Designing a minibinder against a NADAR domain-containing protein

Target, a NADAR domain-containing protein: MEKIIRFRGKNSFLSNFYPCKVEFEGLVYPSVENAFQAAKTAPSEREPFTKVSPKEAKRIGREVRLQISAWESKKVKVMEELVRKKFKENPDLREKLLKTGDAVLIEGNTWGDEFWGVNLRKPDSSSPWGYRGKNILGQILMKIREELRKEG

Starting binder: DEDEDEDELDEDLELLAYLIEDFEDAKEKGDDEELKKIRKAILEVVARIMKKKGVSPSEFLNDIREDVIEKGIDFDEFKDFLKEIIKELKQ

The predicted pose of the binder on its target:
Amino acid sequence: MEKIIRFRGKNSFLSNFYPCKVEFEGLVYPSVENAFQAAKTAPSEREPFTKVSPKEAKRIGREVRLQISAWESKKVKVMEELVRKKFKENPDLREKLLKTGDAVLIEGNTWGDEFWGVNLRKPDSSSPWGYRGKNILGQILMKIREELRKEG
Amino acid sequence: DEDEDEDELDEDLELLAYLIEDFEDAKEKGDDEELKKIRKAILEVVARIMKKKGVSPSEFLNDIREDVIEKGIDFDEFKDFLKEIIKELKQ
């Protein structure tokens, strides 16, 4: 079974930082990352996230004061909604995702994000991904790829 | 054990390649938190490789030169970065 473990180069479109239009709760953002960080804030505070780079959105979003348990309970649902919009509402990205076929999509990183991706510094033979981590983003991507396949 | 050590060394070199890629991405993103974590990980992996190969820091730098150039990275800039990292290992 083919695995894609790096969202780079020809696979960079899988990254939340990849430029694309994403609508969320009445605003259009320039990437999933922008929208995700904006979702941490009250609706009245979101508009600036439509105007900055994903890098700046992440920096600002890191400084947002959160109700941690409330955000933790909804962040996966928010991410799934944003990723679904990215691939359903941008036809070129829809095609690229479908062209990954049945490859297992794994967000591999070296800085230690074990929730959205996997930690490439920690091989783990008991993991379905081969590395320590939940790979929630990879799972969302594969779920949406299957949804798109059934629509076509 | 020598075959097992070679496999572990190959895995560490592959991991170092991923670390270099993530370091450059984090630099472009300006993500200082990721840079700090990646820098620490590079320190750990470089220390492990040097120990397994039994090489000095200068020998290590020579060993990776072609890999760095192949990835399109300015070796002199990266060499200065690695020398700083390697000095921290001597402490």
């Amino acid at each position: 079974m083919e695995k894609i473990i790096r969202f780079r180069g020809k696979n960079s479109f899988l990254s939340n930082f990849y430029p694309c239009k994403v609508e969320f709760e009445g605003l259009v953002y320039p990437s999933v990352e922008n929208a995700f960080q904006a979702a941490k804030t009250a609706p009245s505070e979101r508009e600036p996230f439509t105007k900055v780079s994903p890098k700046e959105a992440k920096r600002i979003g890191r400084e947002v004061r959160l109700q941690i348990s409330a955000w933790e309970s909804k962040k996966v649902k928010v991410m799934e909604e944003l990723v679904r919009k990215k691939f359903k509402e941008n036809p070129d990205l829809r095609e690229k995702l479908l062209k990954t076929g049945d490859a297992v999509l794994i967000e591999g990183n070296t800085w230690g994000d074990e929730f959205w991706g996997v930690n490439l510094r920690k091989p783990d033979s008991s993991s379905p991904w081969g590395y320590r981590g939940k790979n929630i983003l990879g799972q969302i991507l594969m779920k949406i790829r299957e949804e798109l396949r059934k629509e076509g | 054990d020598e075959d097992e050590d070679e496999d572990e060394l190959d895995e560490d070199l592959e991991l170092l390649a991923y670390l270099i890629e993530d370091f450059e991405d984090a630099k472009e993103k300006g993500d200082d938190e990721e840079l700090k974590k990646i820098r620490k990980a590079i320190l750990e992996v470089v220390a492990r490789i040097m120990k397994k190969k039994g090489v000095s820091p200068s020998e290590f730098l020579n060993d990776i030169r072609e890999d760095v150039i192949e990835k399109g990275i300015d070796f002199d800039e990266f060499k200065d970065f690695l020398k700083e990292i390697i000095k921290e290992l001597k402490q």

None of these binders was made or tested, so all structures and binding effects are predictions.

Step 1. The swaps E33Q/E34W were strongly disfavored by the calculation. Binder Glu33 and Glu34 had formed salt bridges with target Arg62 and Lys58, respectively. Gln33 made no lasting contact, while Trp34 only rested against target Lys58 and Trp111. The binder shifted, and its Asp31 also lost a bridge to Lys58. Weaker charge pairing across this basic patch probably contributed.

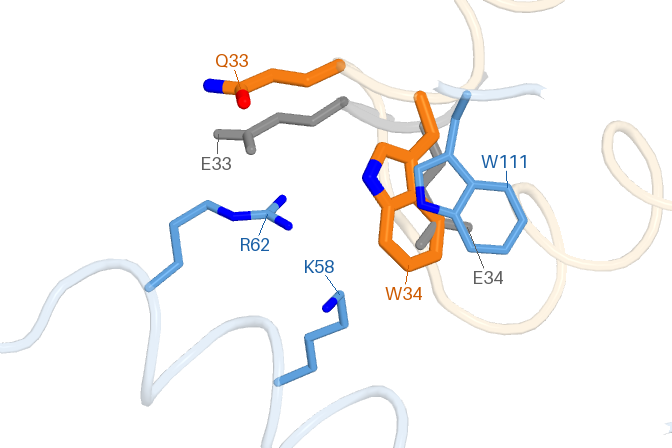
E33Q/E34W beside target Lys58, Arg62 and Trp111, with old side chains gray, new ones orange and target residues blue. Each close-up shows one of several predicted models, with close polar atoms joined by dashes; the text follows the consensus of the predictions, so the two can differ.

Step 2. Y18K/E21Q/E44V gave a large predicted loss, and the binder could not be placed reliably. Its Tyr18 had lain against target Ile5, Arg6 and Leu120, and its Glu21 had paired with target Arg6 and Arg8. Binder Glu44 had no stable partner. Replacing a ring with a positive charge beside Arg6 was a plausible cause, though not an isolated one.

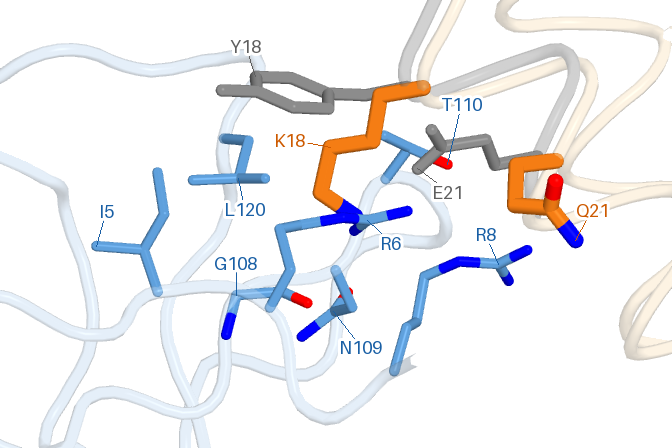
Y18K/E21Q overlaid on the parent's pose, near target Ile5, Arg6, Arg8 and Leu120.

Step 3. For Y18L/E21Y/K29I, the predicted effect was negative. Binder Leu18 reached only target Arg6, without the former backbone hydrogen bond, and binder Tyr21 touched target Arg8 but formed no salt bridges. Binder Ile29 added contacts with target Lys55 and Lys58, which apparently did not compensate.

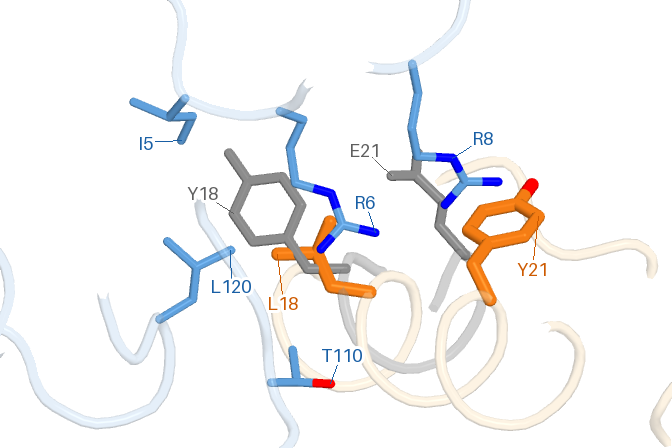
Y18L/E21Y with target Ile5, Arg6, Arg8 and Leu120.

Step 4. A26L/K37G left the prediction about unchanged and was not kept. Binder Leu26 reached target Trp111, which alanine had not, while Gly37 gave up the lysine's contact with that same ring. The two changes may have cancelled.

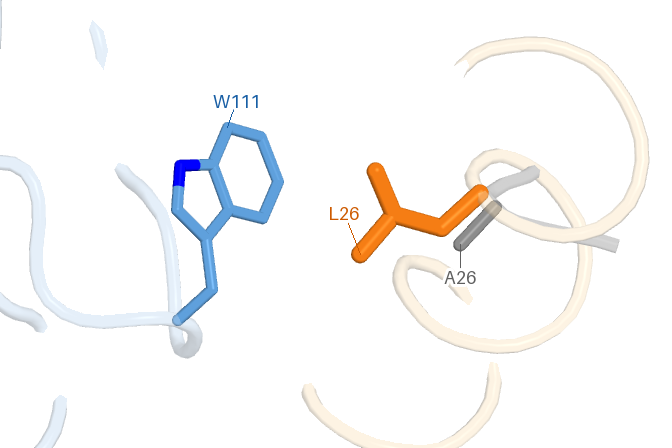
A26L beside target Trp111.

Step 5. The calculation was indifferent to D12L/K29E/P57L, so the starting binder remained the parent sequence. Binder Glu29 leaned on target Phe17 as lysine had, without finding a charged partner. Binder positions 12 and 57 made no persistent contact before or after.

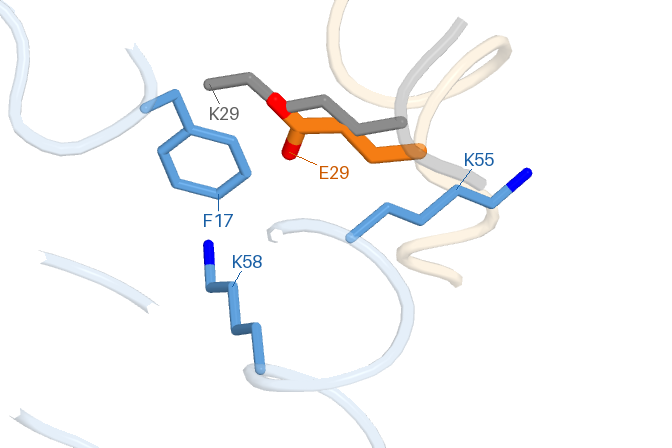
K29E near target Phe17, Lys55 and Lys58.

Step 6. K29E/I42V produced a predicted gain and became the parent sequence. This time binder Glu29 both touched target Phe17 and formed a salt bridge with target Lys58, while binder position 42 stayed off the interface. An acid plausibly suited this basic surface, but K29E had brought no gain in step 5, so a contribution from Val42 could not be excluded.

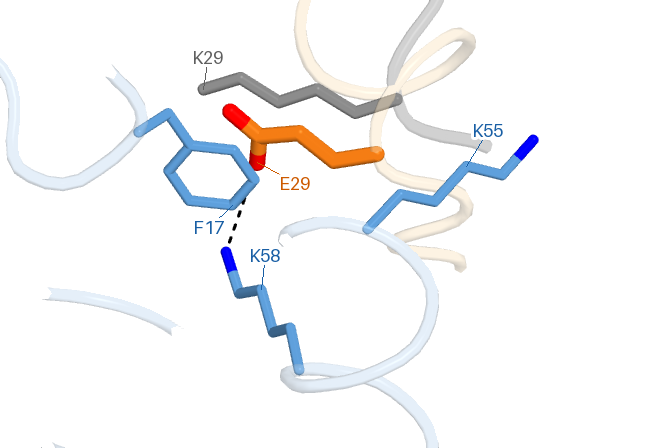
K29E with target Phe17, Lys55 and Lys58.

Step 7. Y18W/K37R was disfavored by the calculation. Binder Trp18 kept the tyrosine's contacts and added target Ile5 and Tyr131. Binder Arg37 hydrogen-bonded to target Thr110 but approached the like charge of target Arg121. The binder moved, and its Asp22 lost its bond to the Thr110 backbone and its packing against Thr110 and Trp111. That disruption may have outweighed the new contacts.

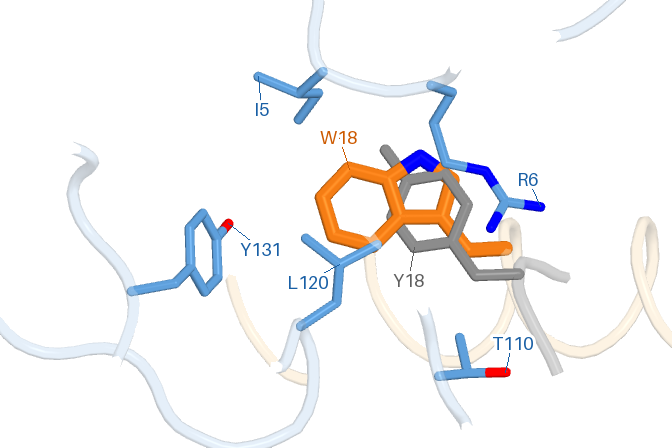
Y18W among target Ile5, Arg6, Leu120 and Tyr131.

Step 8. With E29N/E34R, the predicted effect was neutral, and the parent sequence stood. Both binder positions lost their salt bridges to target Lys58, and Arg34 put a positive charge beside it. Asn29 still touched target Phe17 and added Lys55, while Arg34 stayed against target Trp111. Packing may therefore have mattered more than charge here.

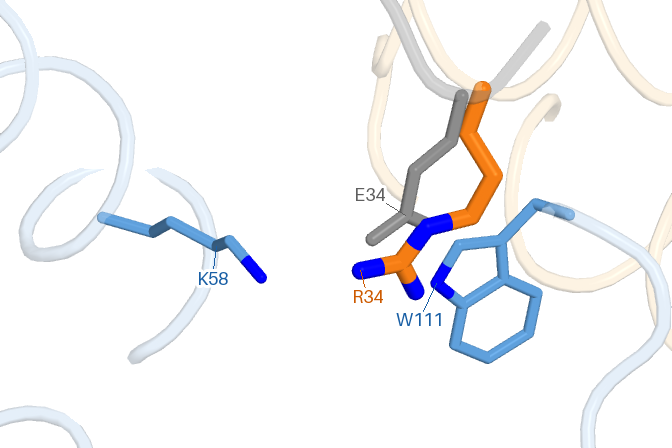
E34R next to target Lys58 and Trp111.

Step 9. The calculation favored A26L/E34K/K37R, and all three swaps entered the parent sequence. Each engaged target Trp111: binder Leu26 added nonpolar contact, Lys34 retained packing despite the nearby charge of target Lys58, and Arg37 hydrogen-bonded to the tryptophan's backbone. Binder Glu28 gained a salt bridge to target Lys55, while binder positions 31 and 34 lost theirs to Lys58. Enclosing Trp111 more fully was a likely benefit, though no single swap could be credited.

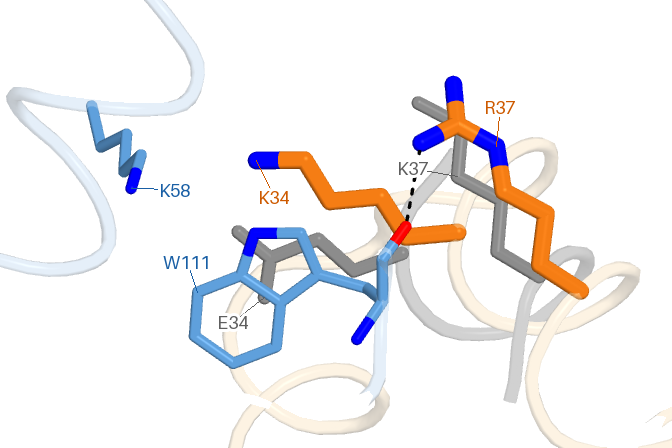
E34K/K37R beside target Lys58 and Trp111.

Step 10. Y18F/E21Q/I38V made little predicted difference and was not adopted. Binder Phe18 reproduced the tyrosine's contacts, suggesting that the hydroxyl was dispensable. Binder Gln21 traded salt bridges to target Arg6 and Arg8 for a hydrogen bond to Arg6. The shorter binder Val38 still reached target Trp111, but not Thr110.

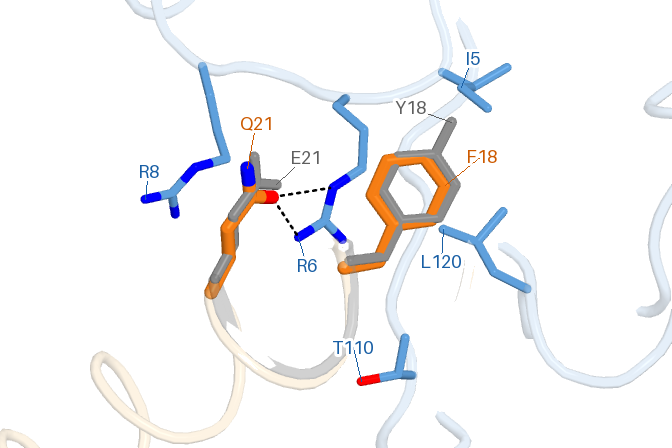
Y18F/E21Q near target Ile5, Arg6, Arg8 and Leu120.

Step 11. Y18F/D25L/E28K brought a predicted loss. Binder Phe18 again preserved its contacts, which pointed toward the other swaps. Binder Leu25 replaced a salt bridge to target Arg8 with packing against Arg8 and Trp111, and binder Glu21 lost its Arg8 bridge too. Binder Lys28 held target Lys55 by a backbone hydrogen bond instead of a salt bridge. Lost charge pairing was the likely cost.

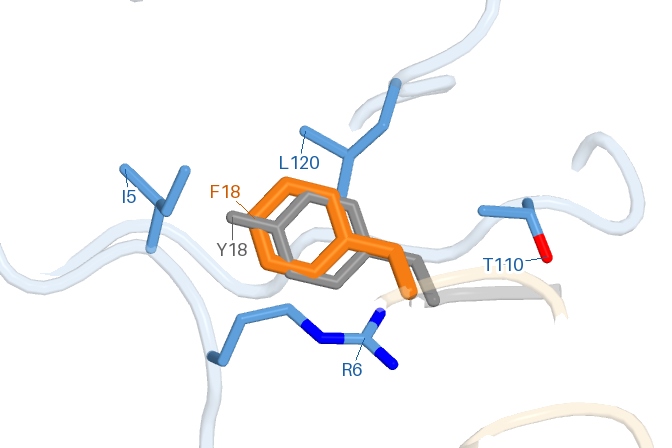
Y18F with target Ile5, Arg6, Thr110 and Leu120.

Step 12. The predicted effect of L15S/E29A/I38K was strongly negative, and no dependable bound arrangement emerged. Binder Leu15 had covered target Leu120 and Arg121, binder Glu29 had touched target Phe17 and Lys55, and binder Ile38 had met target Thr110 and Trp111. Shortening the first two and charging the third probably undermined packing across the site.

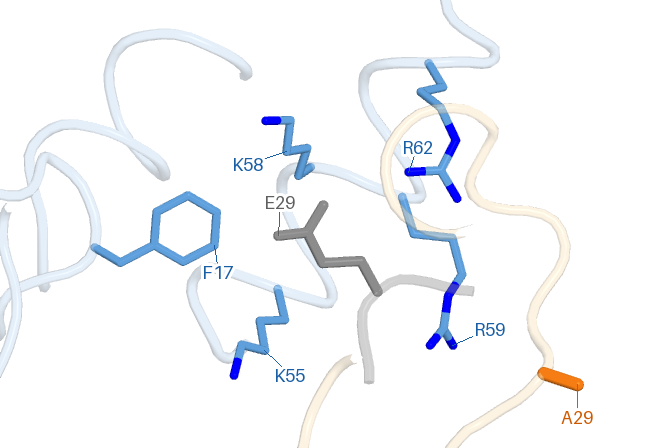
E29A overlaid on the parent's pose, near target Phe17, Lys55, Arg59 and Arg62.

Step 13. E21K/D31A was heavily disfavored by the calculation, which found no convincing placement for the binder. Its Glu21 had paired with target Arg6 and Arg8, and its Asp31 with target Arg62. Since neutral Gln21 had been tolerated in step 10, repulsion of the new lysine, removal of the loop's salt bridge, or both could explain the result.

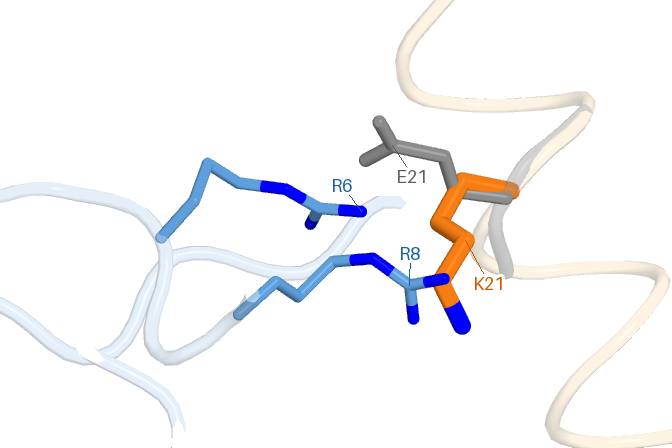
E21K overlaid on the parent's pose, beside target Arg6 and Arg8.

Step 14. I38V/V45I/V46L yielded neither a predicted gain nor a loss, leaving the parent sequence in place. Binder Val38 again kept target Trp111 and released Thr110, apparently at little cost. Binder positions 45 and 46 had no regular contact with the target in either form.

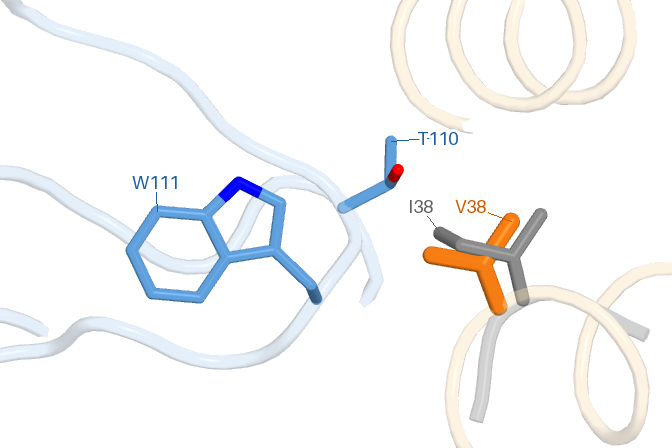
I38V next to target Thr110 and Trp111.

Step 15. For Y18W/I38V, the prediction was essentially level, and the swaps were not kept. Binder Trp18 matched the tyrosine's contacts with target Ile5, Arg6 and Leu120, and binder Val38 behaved as before. The binder did not shift, suggesting that the loss in step 7 depended on the surrounding sequence and not on tryptophan alone.

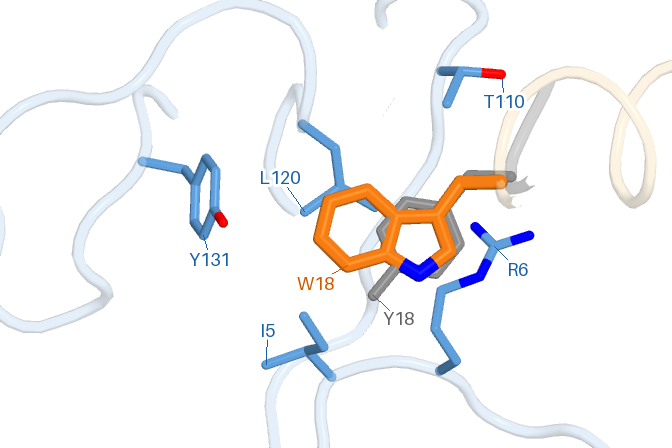
Y18W with target Ile5, Arg6, Leu120 and Tyr131.

The best design by prediction came from step 9 and carried A26L/K29E/E34K/K37R/I42V: DEDEDEDELDEDLELLAYLIEDFEDLKEEGDDEKLKRIRKAVLEVVARIMKKKGVSPSEFLNDIREDVIEKGIDFDEFKDFLKEIIKELKQ

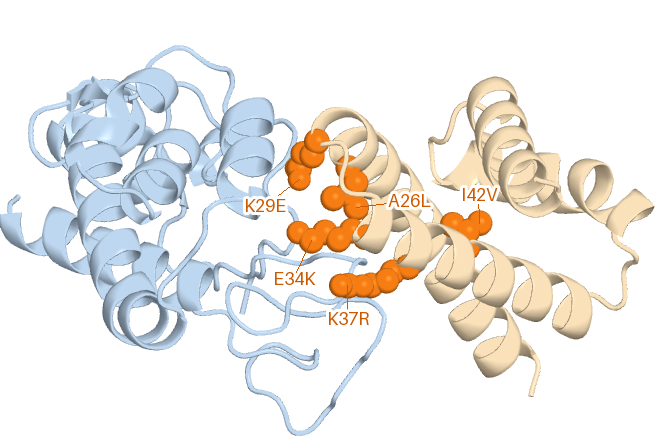
The final complex, with the target pale blue, the binder pale orange and side chains changed from the start as orange spheres.

Overall, the predictions favored a binder that met the target's basic residues with acids and surrounded target Trp111. Binder Glu21, Asp22 and Asp25 faced target Arg6 and Arg8, with Asp22 also hydrogen-bonding to target Thr110, while binder Glu28 and Asp31 paired with target Lys55 and Arg62. Around Trp111, the favored binder combination was Leu26, Lys34, Arg37 and a branched nonpolar residue at 38. Binder Leu15 and an aromatic ring at 18 covered target Leu120, and binder Glu29 lay against target Phe17.

The calculation disfavored designs that put lysine at binder position 18, 21, 28 or 38, shrank Leu15, or removed the acid at 25, 31 or 33, although each such swap came with others. Charge matching was not required everywhere: binder position 34 accepted either sign while it stayed against target Trp111.